# Designing a helical minibinder for an archaeal DUF5658 protein

Target, a DUF5658 domain-containing protein from Archaea: MGLEDFIEARKDFIKDNKNLFIFLCAATALDAVTTYIGVKIVGIDSELYAPARGAFEIFGPEIGVFGLSAAYIYASAALAGNIERFTGFSSRVAGTIFAIPKAIGAAANTVTLATAVYTIYNAGLTLPQILEYLAK

Starting binder, 70 residues: KEKVEKKMEKLKKSYKSAVSALDSAVEKALSSGSFFSRFLALVFARDIFNFARAIYLFQLIEIEKEEKEE

A model of the two together, with the target as the first chain:
Amino acid sequence: MGLEDFIEARKDFIKDNKNLFIFLCAATALDAVTTYIGVKIVGIDSELYAPARGAFEIFGPEIGVFGLSAAYIYASAALAGNIERFTGFSSRVAGTIFAIPKAIGAAANTVTLATAVYTIYNAGLTLPQILEYLAK
Amino acid sequence: KEKVEKKMEKLKKSYKSAVSALDSAVEKALSSGSFFSRFLALVFARDIFNFARAIYLFQLIEIEKEEKEE
């Protein structure tokens, strides 16, 4: 397989699965933005997942959060397209498998942030108490 | 008030224990796991952490609501 074929497989995935690719991008972007908000409020310890936290330490939160997200979108599309080209396995199914974790992550982060705000203003917990649960 | 603080401390201990167990599982999977274990650790594990945290915050709210509702 040549480099041009590899690049074309990614483009084919995007062309054949346009709505799924938009969803992947949107979910990944929401996951990234909500992660970044947590990191800016709490610090990098708000990221519970050690490999990602390590990247934030090495590259800083801006490059770490958004750089990893861009890489994930590119790699997911490229892998989904190439998996179909090499194996015949549906690129729609493969792309969905890559998008679902980002959708779940975005939802969980959004719920966590909304819950923290609600708790401060309505449930009587102090900001220090909430920050204790948000950081590792 | 003391009862509520005991519930919160028990919840916090349970949550921290779960996070620590997940950390160990991810480290083991990435360092010495099978392809499938590494795939799960790279693609899905982060969500398990984030979902567990969201659940814990909901449980914290339920404890506070019980105190406020007489």

The site was mostly helical, with loops contributing target residues E47–Y49, L125, A135 and K136. Binder helix 2 lay along the target's P101–T115 surface, while helix 1 met the region around Y133. All structures and binding changes here were computed by a model that scored predicted interfaces; none was measured.

Each step made one or more replacements in the parent sequence, the best design up to that point. Replacements always refer to the binder.

## Along helix 2, from Y118 to F98

Step 1 made K65I, at a helix 2 lysine with no consistent target contact. Predicted affinity was far lower, and the model could not place the binder with confidence. The contacts did not explain this loss.

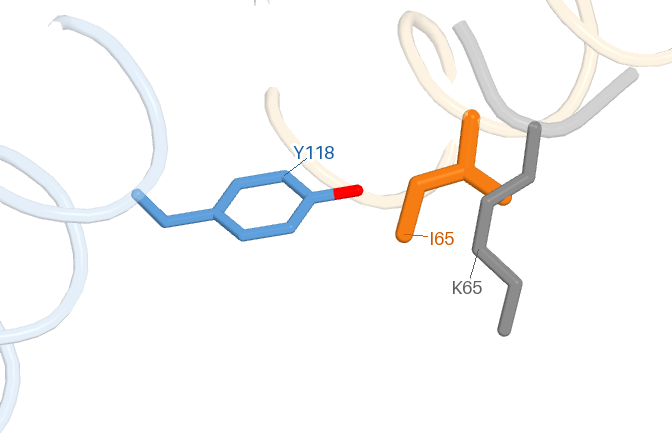
K65I near target Y118, with the old side chain in gray, the new one in orange and target residues in blue. Here and below, any dashes link polar atoms that lie close in one sampled model; the text goes by what most predictions agree on, which may be fewer bonds.

Step 2 tried R46D. The arginine formed salt bridges with target D31 and E47, hydrogen-bonded to T35 and packed against E47 and Y49, although the like-charged K102 was close. The variant was greatly inferior by the score and had no reliable pose. Aspartate probably both removed the bridges and faced repulsion from the target's acids.

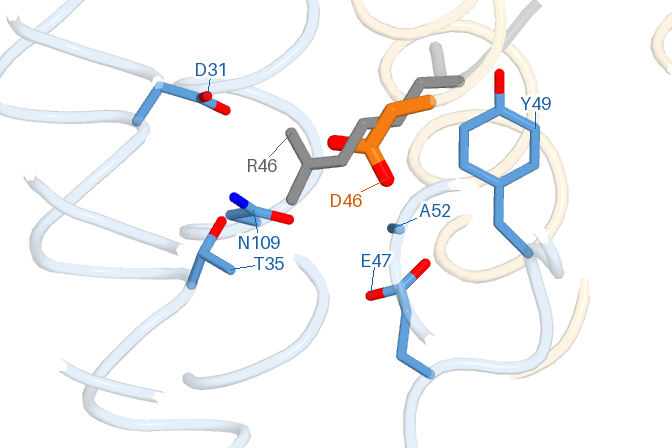
R46D among target D31, T35, E47 and Y49.

In step 3, D47P replaced an aspartate that lay against target P101 and I104 and hydrogen-bonded to the G105 backbone. Predicted affinity was higher, and this became the parent sequence. Proline gave up the hydrogen bond but kept the packing, and binder V43 and A45 gained contact with target F98 and Y49, respectively. Binder K12 stopped packing on target E132, as did R46 on E47. A compact, uncharged ring plausibly suited this nonpolar patch better than a carboxylate.

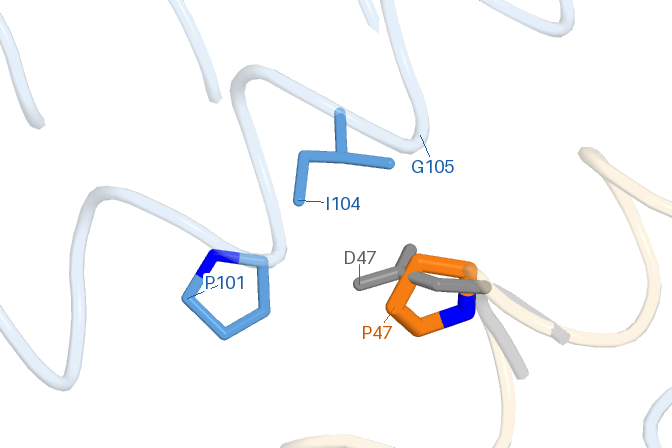
D47P beside target P101, I104 and G105.

Step 4 tested R46V, at the arginine still bridging target D31 and E47 and bonding to T35. By the score it was far inferior, with no dependable binding mode. Valine brought no negative charge, so the shared loss of arginine's reach and positive charge was the likelier explanation for both results at this position.

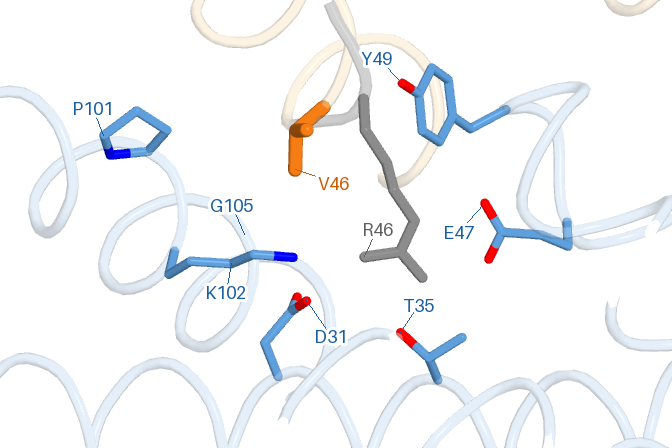
R46V with target D31, T35, E47, Y49 and K102.

F39M, in step 5, changed a phenylalanine that rested against target F98. The model gave much lower affinity and an uncertain placement. A flexible methionine may have been a poor substitute for contact between aromatic rings.

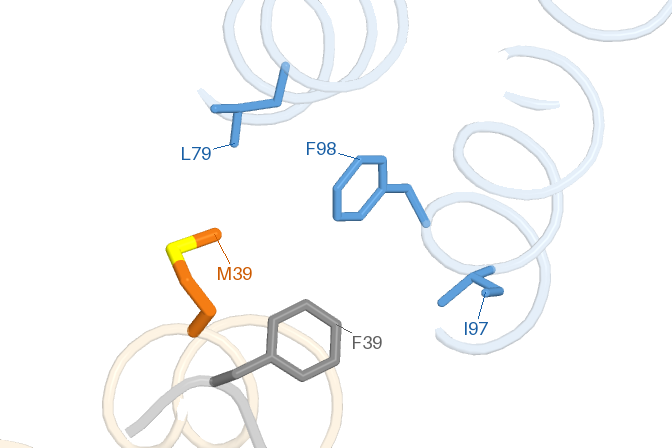
F39M near target L79, I97 and F98.

## The T115 surface and the edges of the site

Step 6 introduced L57M, where leucine packed against target T112 and T115. The variant was superior by the score and was carried forward. Methionine touched T115, A116 and I130, suggesting that its longer, unbranched chain reached farther into a nonpolar recess. On helix 1, binder Y15 and K16 also gained hydrogen bonds to the backbone of target Y133 and E132, respectively.

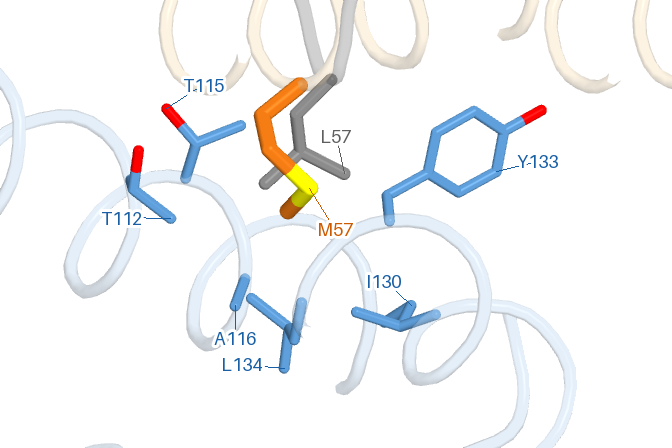
L57M among target T112, T115, A116 and I130.

Step 7 combined K16L+F44Y+F49L. Binder K16 hydrogen-bonded to the backbone of target E132 and A135, F44 packed on I97 and P101, and F49 on L48 and Y49. Predicted affinity came out lower. L16 held no lasting contact, Y44 added a hydrogen bond to the I97 backbone, and L49 kept the same partners. Binder M57 also lost target I130. Losing the lysine's bonds was a plausible cause, but this step could not separate the replacements.

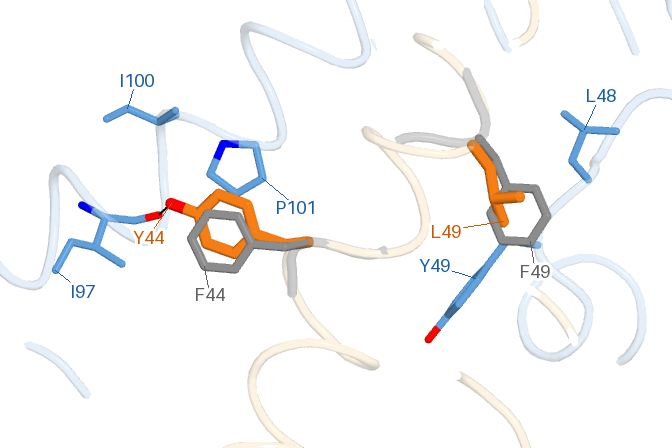
F44Y+F49L with target L48, Y49, I97 and P101.

Step 8 made Y15Q+L42I+E64L. Binder Y15 packed against target Y133 and bonded to its backbone, L42 only grazed Y49, and E64 touched A123. The combination proved far inferior by the score and yielded no trustworthy pose. Removing the tyrosine might have loosened helix 1, though no single replacement could be blamed.

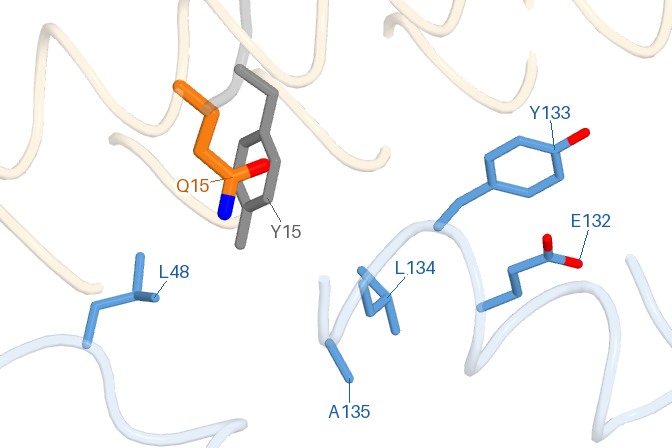
Y15Q near target E132, Y133, L134 and A135.

In step 9, F51H altered a ring that just brushed target A108. Predicted affinity was about the same, and the parent sequence was kept. Histidine made equally little contact, so polarity here seemed to matter little.

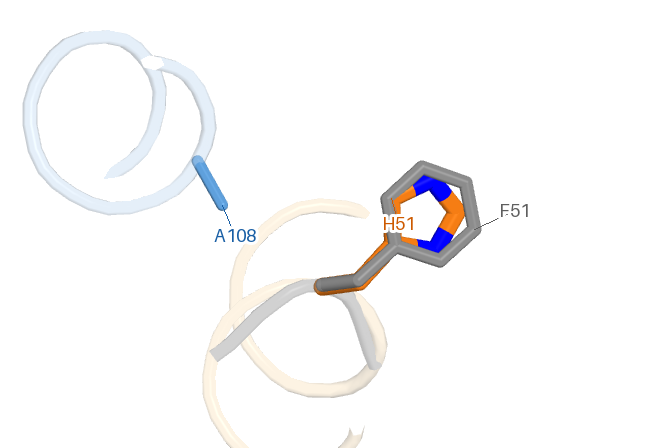
F51H beside target A108.

Step 10 tried E64N, at the glutamate lying against target A123. The score was essentially unchanged, and the replacement was not retained. Asparagine also touched A123, suggesting that the negative charge contributed little.

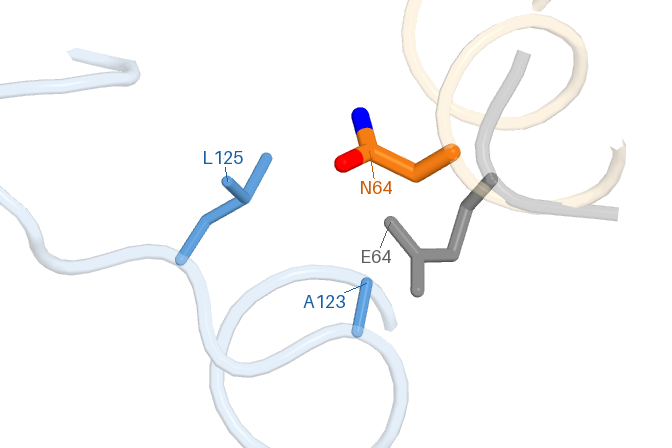
E64N near target A123 and L125.

## The central polar patch and the Y133 region

Step 11 brought together F49L+N50Q+E64L. Binder F49 packed on target L48 and Y49, N50 hydrogen-bonded to N109, and E64 touched A123. Modelled affinity was higher, so all three entered the parent sequence. L49 kept its partners, Q50 bonded to both D31 and N109 and packed on G105, and L64 lay against T119, A123 and L125. Binder Y15 also gained a bond to the target A135 backbone, and K16 engaged K136. Glutamine's extra reach and leucine's fit to a largely nonpolar patch could both have helped, but neither was tested alone.

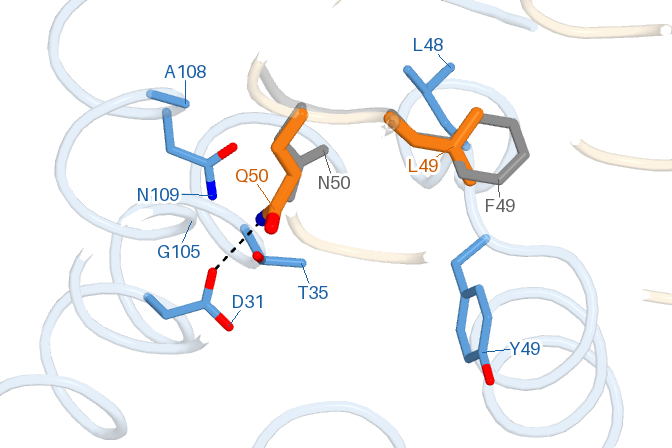
N50Q+F49L with target D31, L48, Y49, G105 and N109.

Step 12 tested K16L by itself. The lysine now hydrogen-bonded to the backbone of target E132, A135 and K136 and packed against K136. This variant was inferior by the score. Leucine found no stable partner, and binder M8 and L11 lost their target contacts, although Y56 gained one with target Y133. Lysine's amino group probably secured helix 1 against backbone carbonyls, which would also fit step 7.

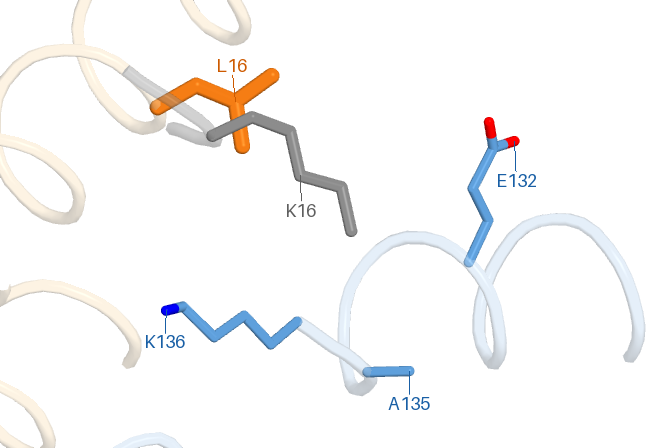
K16L beside target E132, A135 and K136.

In step 13, K12R changed a lysine that packed against target E132 and Y133. Predicted affinity was lower. Arginine kept that packing and added a salt bridge with E132, and binder L60 reached target L125, but binder Y15 lost its hold on Y133 and A135. The bulkier side chain may have disturbed contacts worth more than the new bridge.

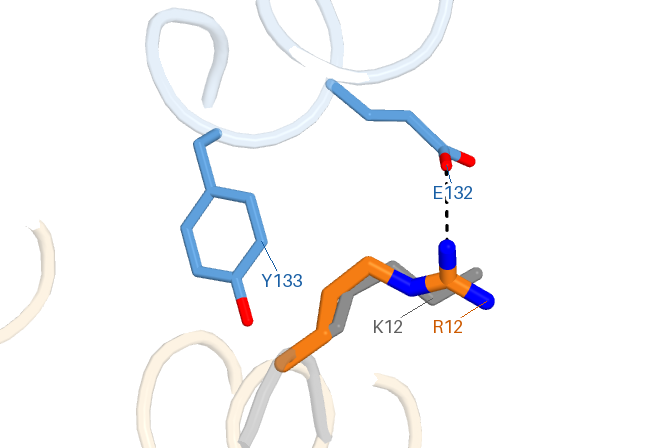
K12R with target E132 and Y133.

Step 14 made E67K, at a glutamate without any persistent target contact. It scored about level with the parent sequence, which stayed in place. Lysine also remained clear of the target, probably leaving the charge reversal little to act on.

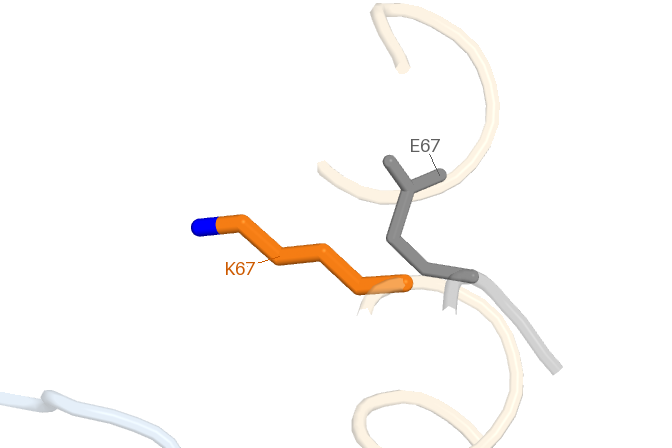
E67K, with no target residue close enough to be drawn.

Step 15 joined M8F+A54V+F58S. Binder M8 packed on target L125 and made a backbone hydrogen bond with Y133, A54 touched A108 and V111, and F58 lay against V111. Computed affinity was much lower. F8 touched only Y133, V54 kept alanine's partners, and S58 no longer held the target. Binder Y15 lost its bond to target A135 and I61 its contact with T119, while Q50 gained a bond to the G105 backbone. Reduced nonpolar packing was a possible cause, but the individual effects were unresolved.

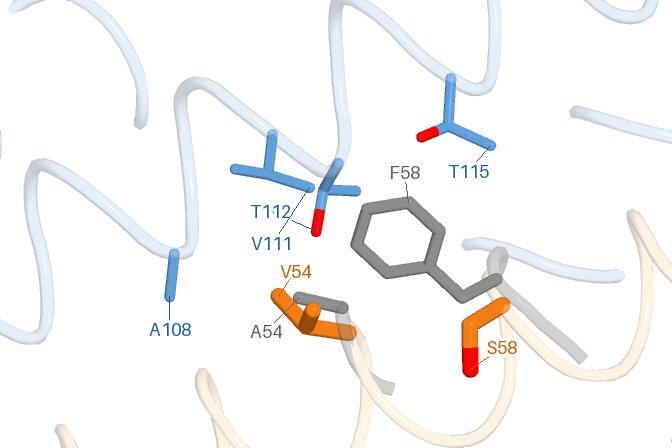
A54V+F58S near target A108, V111, T112 and T115.

## Around the Y49 loop, P101 and N122

Step 16 tried D23N+V43W+P47L. Binder D23 only skirted target L48, A50, R53 and K136, while V43 packed on F98 and P101, and P47 on P101 and I104. The result was far inferior by the score, and the model settled on no convincing pose. Larger side chains may have crowded the P101 surface, though none of these replacements was isolated.

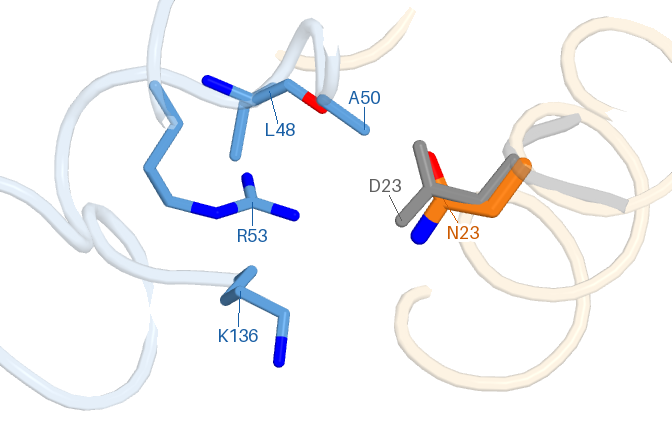
D23N laid onto the parent sequence's pose, near target L48, A50, R53 and K136.

In step 17, A41I replaced an alanine whose backbone hydrogen-bonded to target Y49. Predicted affinity was far lower. The bond disappeared, and isoleucine made only glancing contact with Y49. Its branched bulk probably prevented the close approach that the bond required.

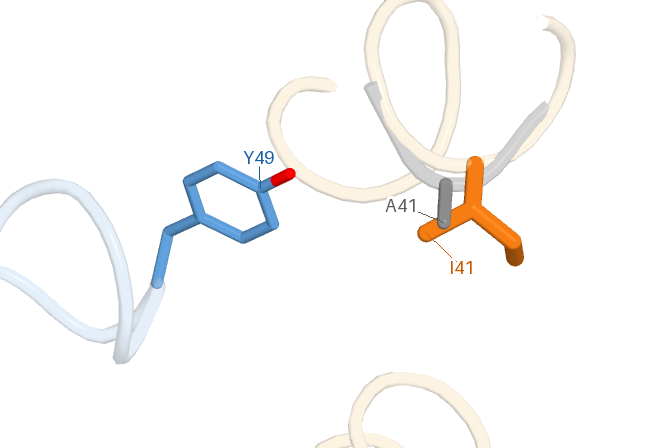
A41I beside target Y49.

Step 18 made K68H, at a lysine that scarcely reached target N122. The score hardly moved, and the parent sequence was retained. Histidine had no regular contact, consistent with a position on the fringe of the site.

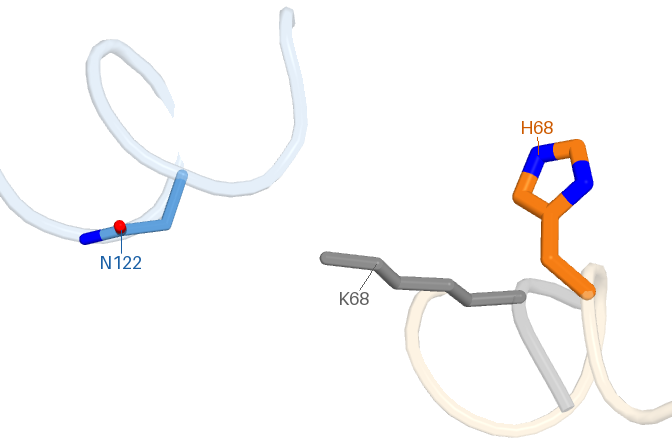
K68H near target N122.

Step 19 tested F44Y alone, where phenylalanine packed on target I97 and P101. Predicted affinity was comparable, so phenylalanine stayed. Tyrosine kept the packing and hydrogen-bonded to the I97 backbone, and binder F39 also reached I97. The new bond may only have repaid the cost of taking the hydroxyl out of water.

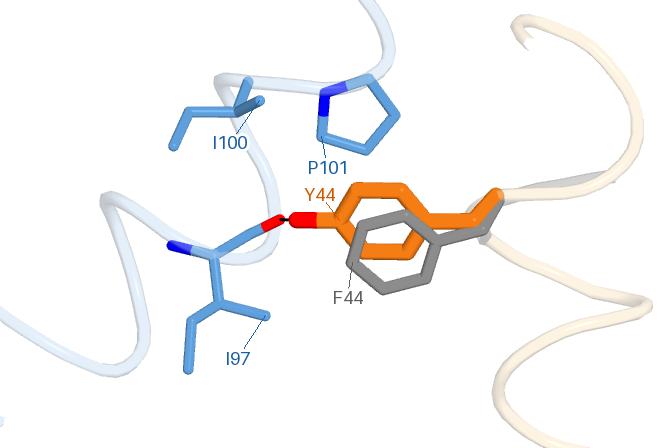
F44Y with target I97, I100 and P101.

## What the target asked of a binder

The best design came from step 11 and carried D47P+F49L+N50Q+L57M+E64L. Its predicted affinity was far higher than that of the starting binder, and its interface was modelled with confidence.

Final binder: KEKVEKKMEKLKKSYKSAVSALDSAVEKALSSGSFFSRFLALVFARPILQFARAIYMFQLIEILKEEKEE

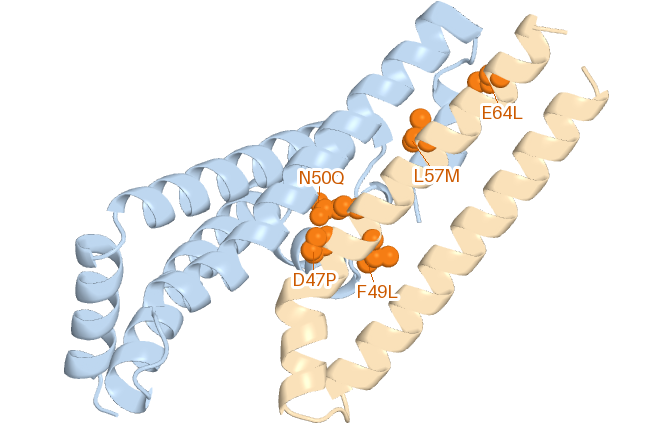
The whole final complex, with the target in pale blue, the binder in pale orange and side chains that differ from the start as orange spheres.

At the polar center, the predictions favored arginine at binder position 46, facing target D31 and E47. The best design also used Q50 to link target D31 and N109, and the untested R53 to bond to the backbone of target S46 and L134.

On either side, they favored nonpolar packing: F39 against target F98, proline at 47 against P101 and I104, and methionine at 57 reaching A116 and I130. Position 44 accepted phenylalanine or tyrosine, while 41 did better with small alanine. Leucines at 49 and 64 were supported only as part of a combination.

On helix 1, the model preferred lysine at both 12 and 16, with Y15 held against target Y133. Positions 51, 67 and 68 tolerated the replacements tried.

The predictions argued against removing the charge at 46, the ring at 39 or the hydrogen-bond donor at 16, and against adding bulk at 41. They also disfavored isoleucine at 65, for reasons the contacts did not reveal. An added salt bridge or hydrogen bond was not enough to raise predicted affinity, especially when neighboring contacts were lost.